# Side-chain swaps in a nanobody against a STAS domain protein

The target is a STAS domain-containing protein from Planctomycetota.

Target sequence: MTDSGPILQIYSTGPMTVLGFGGREILDQLDIGACRSEIIALVKEHSTEKLAFDLTGVKLVPSGMLGLLASLRQLNVEVHVCNPSDDVREVLEVTKLDQILQVYDVEIEKGEQ

Starting nanobody, numbered sequentially along the chain: DVQLVESGGGLVQPGGSLRLSCAASGRILSNALLGWFRQAPGKEREFIGAIGWGQGTMFYALSEKGRFTISRDNSKNTLYLQMNSLRPEDTAVYYCAADERRGFTRPEPYQYWGQGTLVTVSS

However plausible they look, the structures and binding effects described here are computed predictions, not measurements.

1. What does P109D do in the binder's CDR3? It is predicted to stabilize the complex, and this mutant becomes the working design. The starting nanobody cannot be placed reliably on the target, and the new aspartate makes no consistent contact with it, so contacts do not explain the gain. Removing proline's backbone constraint may let the loop settle differently.

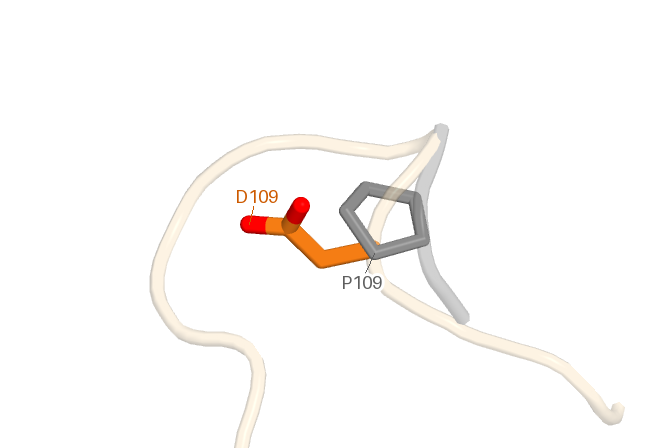
P109D, with the old binder laid onto the new pose, the old side chain gray and the new one orange; target residues, blue in close-ups, are too distant to draw here. The close-ups each come from a single predicted structure, whose polar contacts are dashed; the discussion ignores those that don't recur across predictions.

2. How does F59K/T105L, spanning CDR2 and CDR3, fare? By the score it is far inferior. In the working design, binder F59 rests against target M16, V18 and I108, and binder T105 against target Y104. The mutant has no dependable pose to inspect. Putting a charged lysine on that greasy patch is a likely cost, though the leucine may contribute.

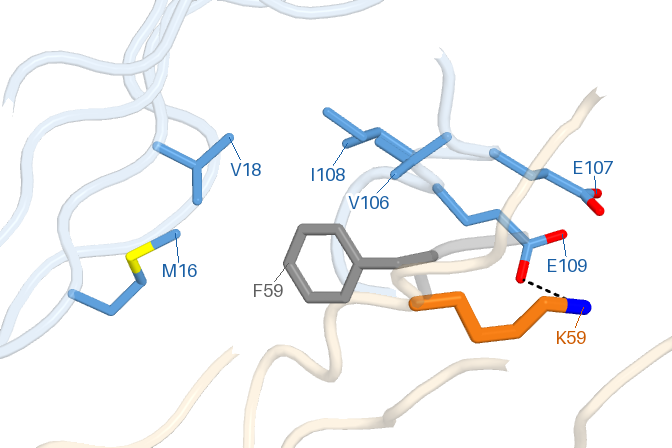
F59K beside target M16, V18, V106 and I108.

3. What about two tyrosines, L33Y/R102Y, in CDR1 and CDR3? The pair is predicted to stabilize the complex greatly, and both are carried forward. Binder Y33 lies against target M16, as the leucine did. Where binder R102 only grazed target K50, Y102 fits against target P15, E49 and K50 and hydrogen bonds to E49. Binder R101 also gains contact with target P15 and a salt bridge to E49, while binder Q55 bonds to the target's T13 backbone. A ring probably suits the neighborhood of a lysine better than another positive charge, but neither swap can take the credit alone.

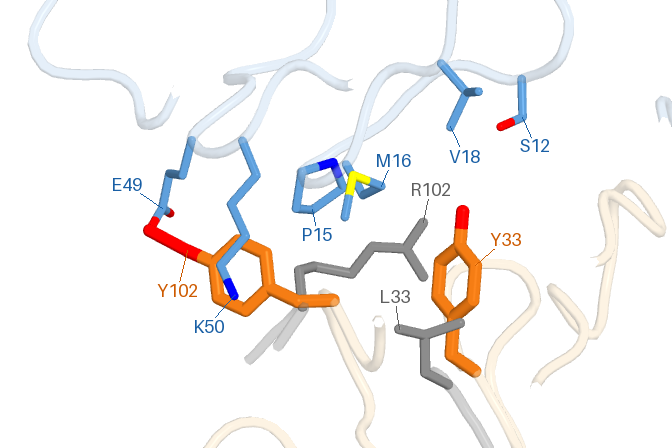
L33Y/R102Y with target P15, M16, E49 and K50.

4. What happens when T57I removes a hydroxyl from CDR2? The score is essentially unchanged, and the working design keeps threonine. Binder T57 hydrogen bonds to target S12 and the Y11 backbone, whereas isoleucine nestles among target Y11, S12, V18 and I108. Binder Q55 picks up a bond to target S12, and binder F59 loses target V18. Nonpolar packing seems to compensate for threonine's bonds.

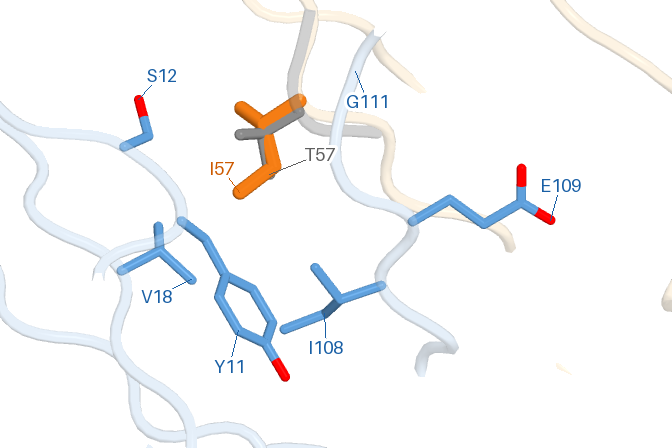
T57I among target Y11, S12, V18 and I108.

5. How do the adjacent CDR2 swaps T57N/M58H compare? They are predicted to destabilize the complex severely. Binder N57 merely brushes target S12, making neither of threonine's bonds. Binder H58 touches target G111 but lacks the backbone bond that M58 made with target E109. Another backbone bond, from binder framework residue L62 to target D105, also disappears, suggesting that this whole stretch loosens.

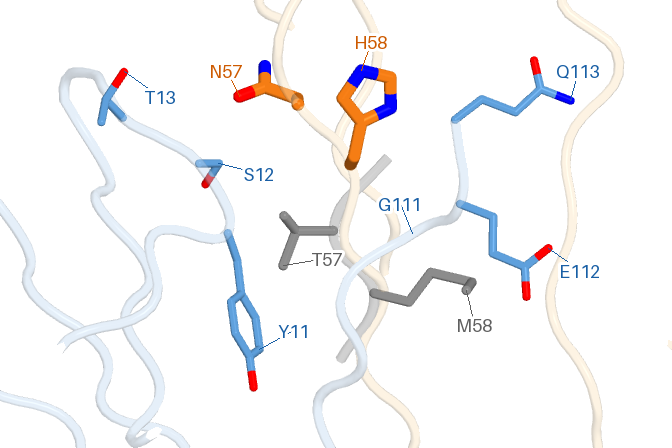
T57N/M58H near target Y11, S12 and G111, with the old binder laid onto the new pose.

6. What comes of histidines in CDR2 and CDR3, T57H/R101H? This mutant is far inferior by the score. Binder H57 keeps the bond to the target's Y11 backbone and reaches target K110, but drops the bond to S12. Binder H101 only skims target K50, giving up arginine's contact with target P15 and salt bridge to E49. Shorter and mostly neutral, histidine is probably a poor stand-in for arginine, although both swaps could matter.

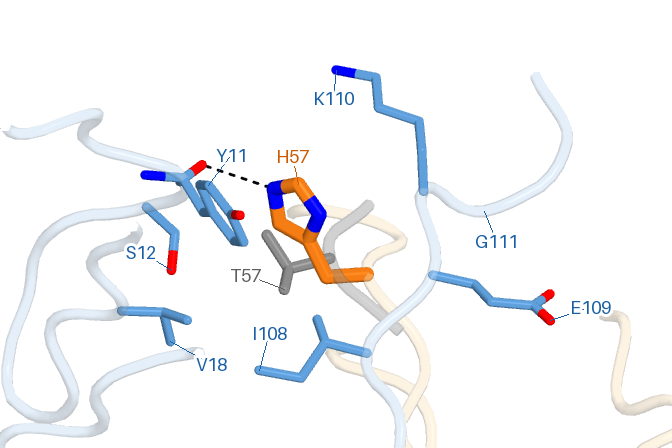
T57H with target Y11, S12 and K110.

7. Does adding a hydroxyl in CDR2 with F59Y matter? Yes, it is predicted to destabilize the complex. Both rings sit on target V18, V106 and I108, and binder R106 even gains a hydrogen bond to target Q102, so no lost contact explains the result. A reasonable inference is that this nonpolar patch cannot repay a hydroxyl for the water it sheds.

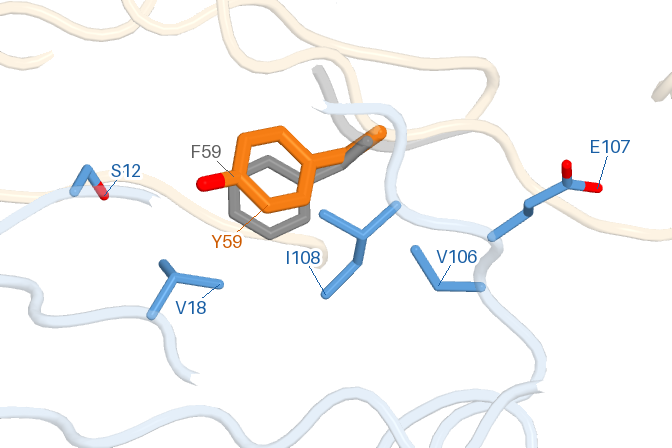
F59Y against target V18, V106 and I108.

8. Where does G56R/F104V, in CDR2 and CDR3, land? The score puts it far below the working design. Binder G56 hardly met the target, while R56 contacts and hydrogen bonds to target G111 and E112. However, binder F104 spanned target M16, H80, C82 and Y104, and valine reaches only M16. Binder L62 also loses target N83 and its bond to D105. The missing ring may outweigh whatever arginine adds.

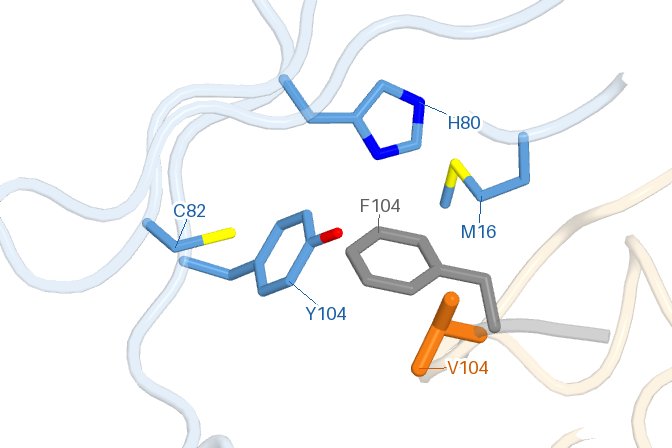
F104V with target M16, H80, C82 and Y104.

9. What is the effect of Y33N/D109G in CDR1 and CDR3? A large destabilization is predicted, and the pose shifts. Binder N33 scarcely reaches target M16, on which the tyrosine rested. Binder D109 forms a salt bridge with target K50 in the current working design, which glycine cannot do, and binder D99 takes over that pairing. Binder Q55 also lets go of target S12 and T13. Either lost packing or a floppier CDR3 could be responsible.

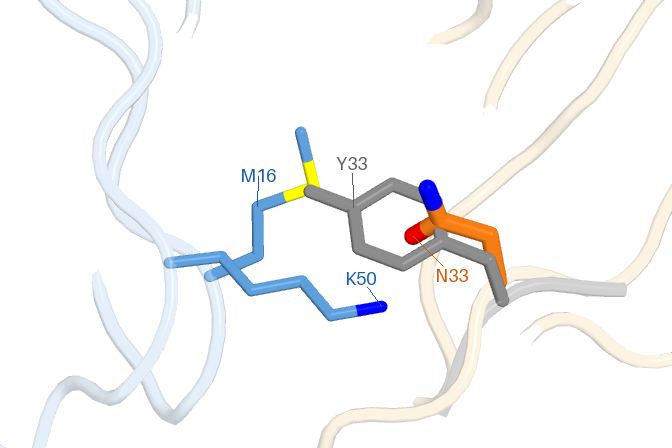
Y33N near target M16 and K50, with the old binder laid onto the new pose.

10. How does the complex respond to M58K/F104W in CDR2 and CDR3? The mutant is superior by the score and becomes the working design. Binder K58 loses methionine's packing against target E109 but preserves the backbone bond to it. Binder W104 covers the same target residues as phenylalanine: M16, H80, C82 and Y104. Binder R101 and T105 shed some packing, while binder R106 no longer sits close to the like-charged target K50. The broader ring may fill its site better, and reduced repulsion may help, but the two swaps are not tested separately.

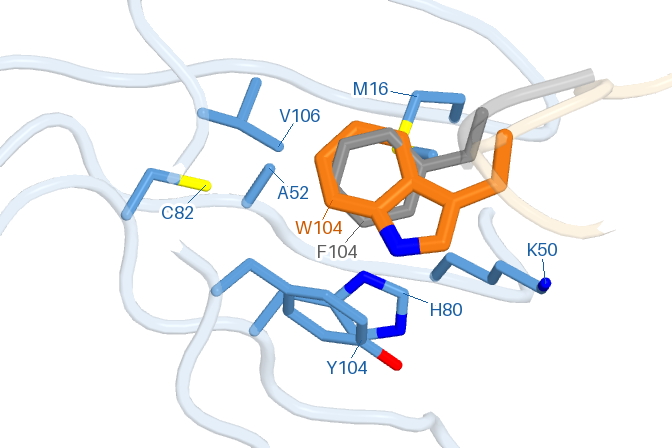
F104W among target M16, H80, C82 and Y104.

11. What if Y33F takes the hydroxyl off the CDR1 ring? The swap is predicted to destabilize the complex. Either ring leans on target M16, so the contacts leave the difference unexplained. Target S12 is nearby, and tyrosine may be the better match for a partly polar spot.

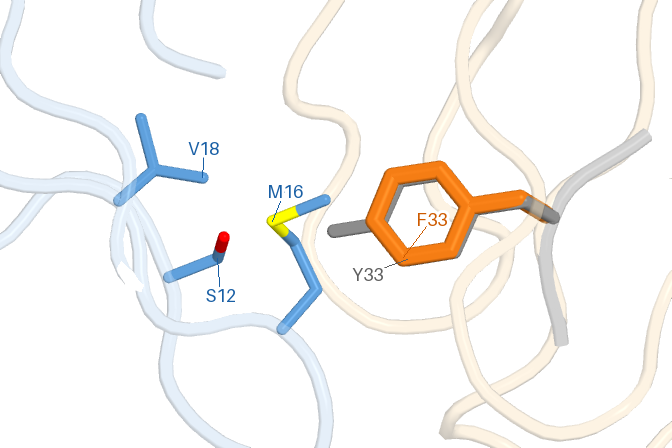
Y33F beside target S12, M16 and V18.

12. What does Q55L/T57S bring to CDR2? It gives a far inferior score. Binder Q55 touched target S12 and bonded to the T13 backbone, while leucine, with no polar tip, lies against target I10 and Y11. Binder S57 bonds to the backbones of target Y11 and G111, but not to S12, which now pairs with binder Y33. Binder Y102 loses target M16 too. The original polar network seems hard to replace with this rearranged one.

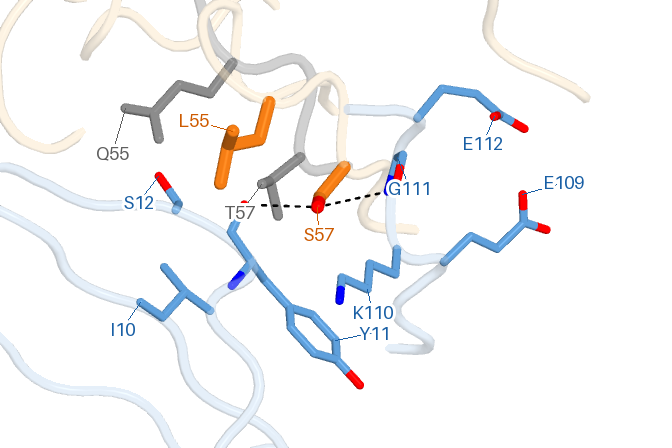
Q55L/T57S with target I10, Y11, S12 and G111.

13. How does another CDR2 pair, Q55T/G56E, perform? It is predicted to destabilize the complex. Binder T55 still touches target S12 but appears too short to bond to the T13 backbone. Binder E56, like glycine, makes only glancing contact around target E109 and G111. Binder Y33 gains a bond to target S12 as binder T57 loses one, and binder R101 replaces N31 against target P15.

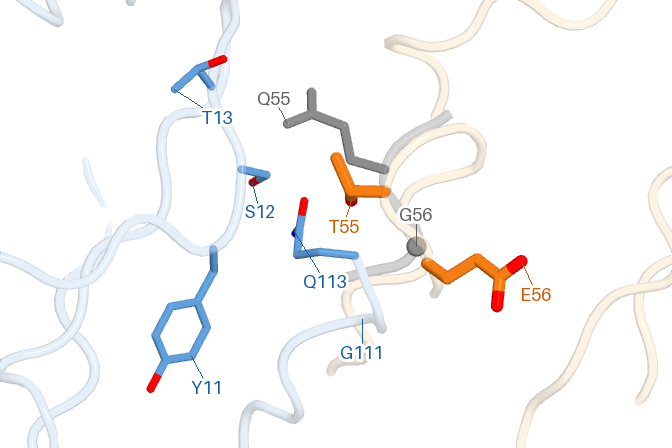
Q55T/G56E near target S12, T13 and G111.

14. What follows when G56R/F59A enlarges one CDR2 residue and shrinks another? The result is inferior by the score. Binder R56 settles against target G111, but A59 only grazes target V106 and E107, where phenylalanine covered V18, V106 and I108. The bonds from binder T57 to target S12 and from binder L62 to target D105 go as well. Binder W104 now reaches target V18, perhaps making up for some of the vacated space.

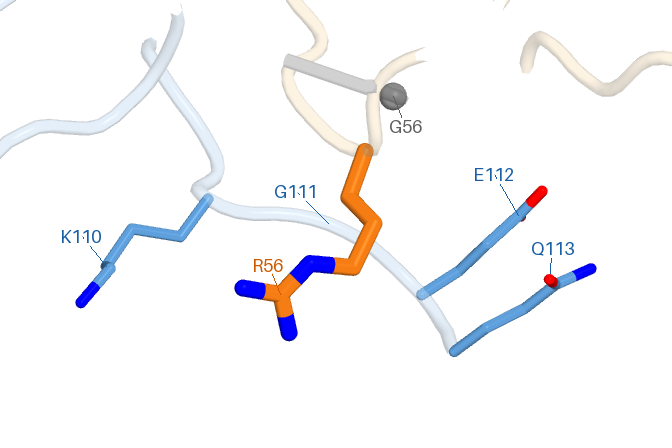
G56R beside target K110, G111 and E112.

15. How do the bulkier side chains of Q55Y/T105M suit CDR2 and CDR3? They are predicted to destabilize the complex strongly. Binder Y55 touches target S12 and bonds to T13, and binder M105 meets target Y104 and V106 more fully than threonine did. Binder T57 loses its bond to target S12, while target K50 gains both a salt bridge to binder D109 and a repulsive neighbor in binder R106. These mixed changes do not account for so large a drop.

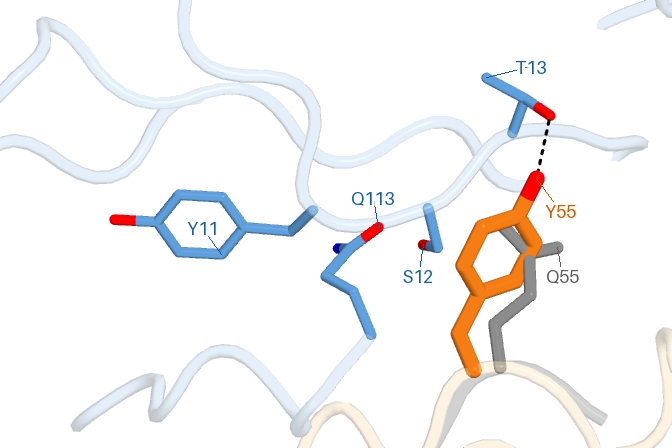
Q55Y with target Y11, S12 and T13.

16. What does Y33M/W104T do in CDR1 and CDR3? By the score, the mutant is far inferior. Binder M33 has little contact with target M16, and binder T104 touches target K50 in place of the surface formed by M16, H80, C82 and Y104. Binder T57 and L62 lose hydrogen bonds too. Removing both rings probably leaves the area around target M16 poorly covered.

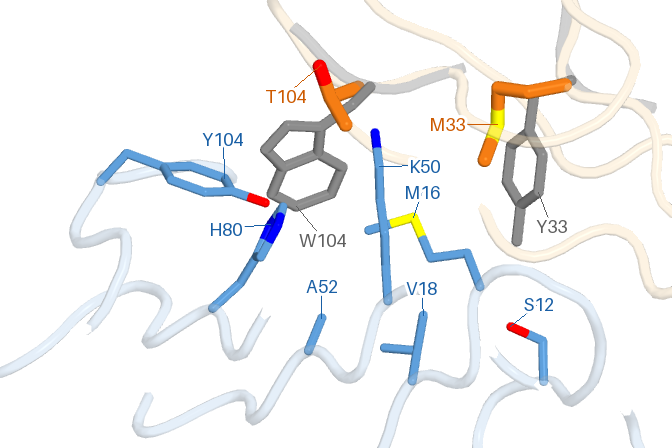
Y33M/W104T around target M16, K50, H80 and Y104.

17. How does a proline in CDR1, N31P, play out? The swap is predicted to destabilize the complex. Binder N31 rested on target P15, whereas the proline finds no lasting partner. Binder T57 loses its bond to target S12, and gains such as binder W104 reaching target A52 apparently fall short. Proline's rigidity may hold the loop in a less suitable shape.

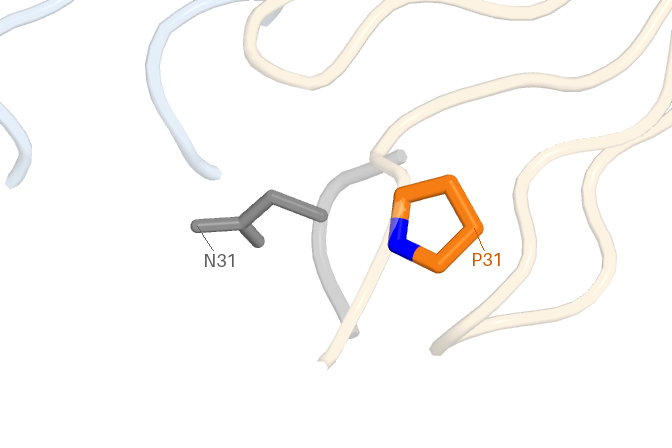
N31P, with the old binder laid onto the new pose and no target residue near enough to draw.

18. What about K58F/W104V, adding a ring to CDR2 and removing one from CDR3? It is predicted to destabilize the complex sharply. Binder F58 retains the backbone bond to target E109 and adds contact with target G111, to which binder G56 now bonds. Binder V104, though, keeps only a faint touch on target M16, and binder R101 and Y102 lose their salt bridge and packing, respectively, with target E49. The small side chain likely leaves CDR3 without an anchor.

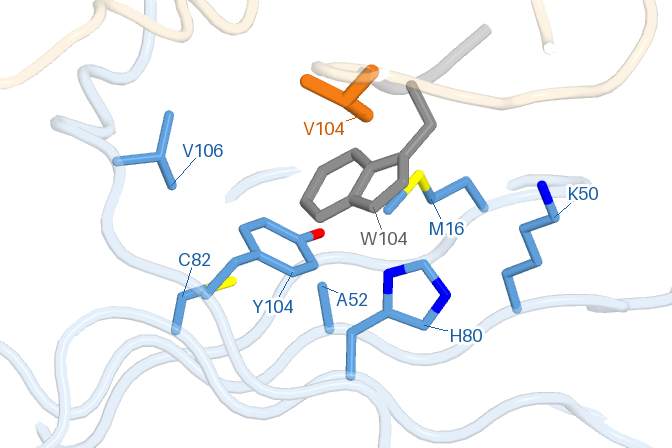
W104V with target M16, H80, C82 and Y104.

The best design overall is mutant 10, which carries L33Y/M58K/R102Y/F104W/P109D. It is far superior to the start by the score, and its interface is predicted with confidence.

Final sequence: DVQLVESGGGLVQPGGSLRLSCAASGRILSNAYLGWFRQAPGKEREFIGAIGWGQGTKFYALSEKGRFTISRDNSKNTLYLQMNSLRPEDTAVYYCAADERYGWTRPEDYQYWGQGTLVTVSS

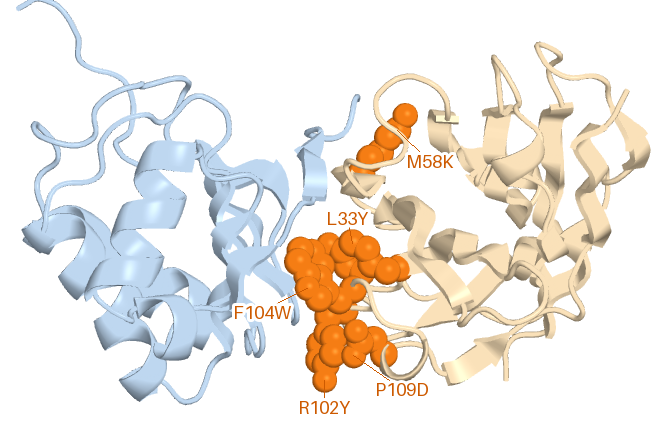
The whole final complex, with the target pale blue, the binder pale orange and side chains that differ from the start as orange spheres.

So what does this target want? The predictions favor aromatic side chains over its strands: binder F59 on target V18, V106 and I108, binder W104 across target M16, H80, C82 and Y104, and binder Y33 on target M16. Single swaps show that the choice of ring matters, with tyrosine preferred at binder position 33 and phenylalanine at 59. Around target E49 and K50, the favored arrangement is binder Y102 for packing and R101 for a salt bridge.

The predictions also favor hydrogen bonds from binder Q55 and T57 to target Y11 through T13, although isoleucine does about as well at 57. The backbones of binder K58, Y60 and L62 pair with target E109, E107 and D105, respectively. Aspartate is preferred to proline at binder position 109, even without a constant partner.

The things to avoid are proline at binder position 31, polar groups at 59, small side chains at 104, and swaps that disturb the backbone pairing. The case against a small residue at 104 rests on double mutants, but all three are predicted to bind far more weakly.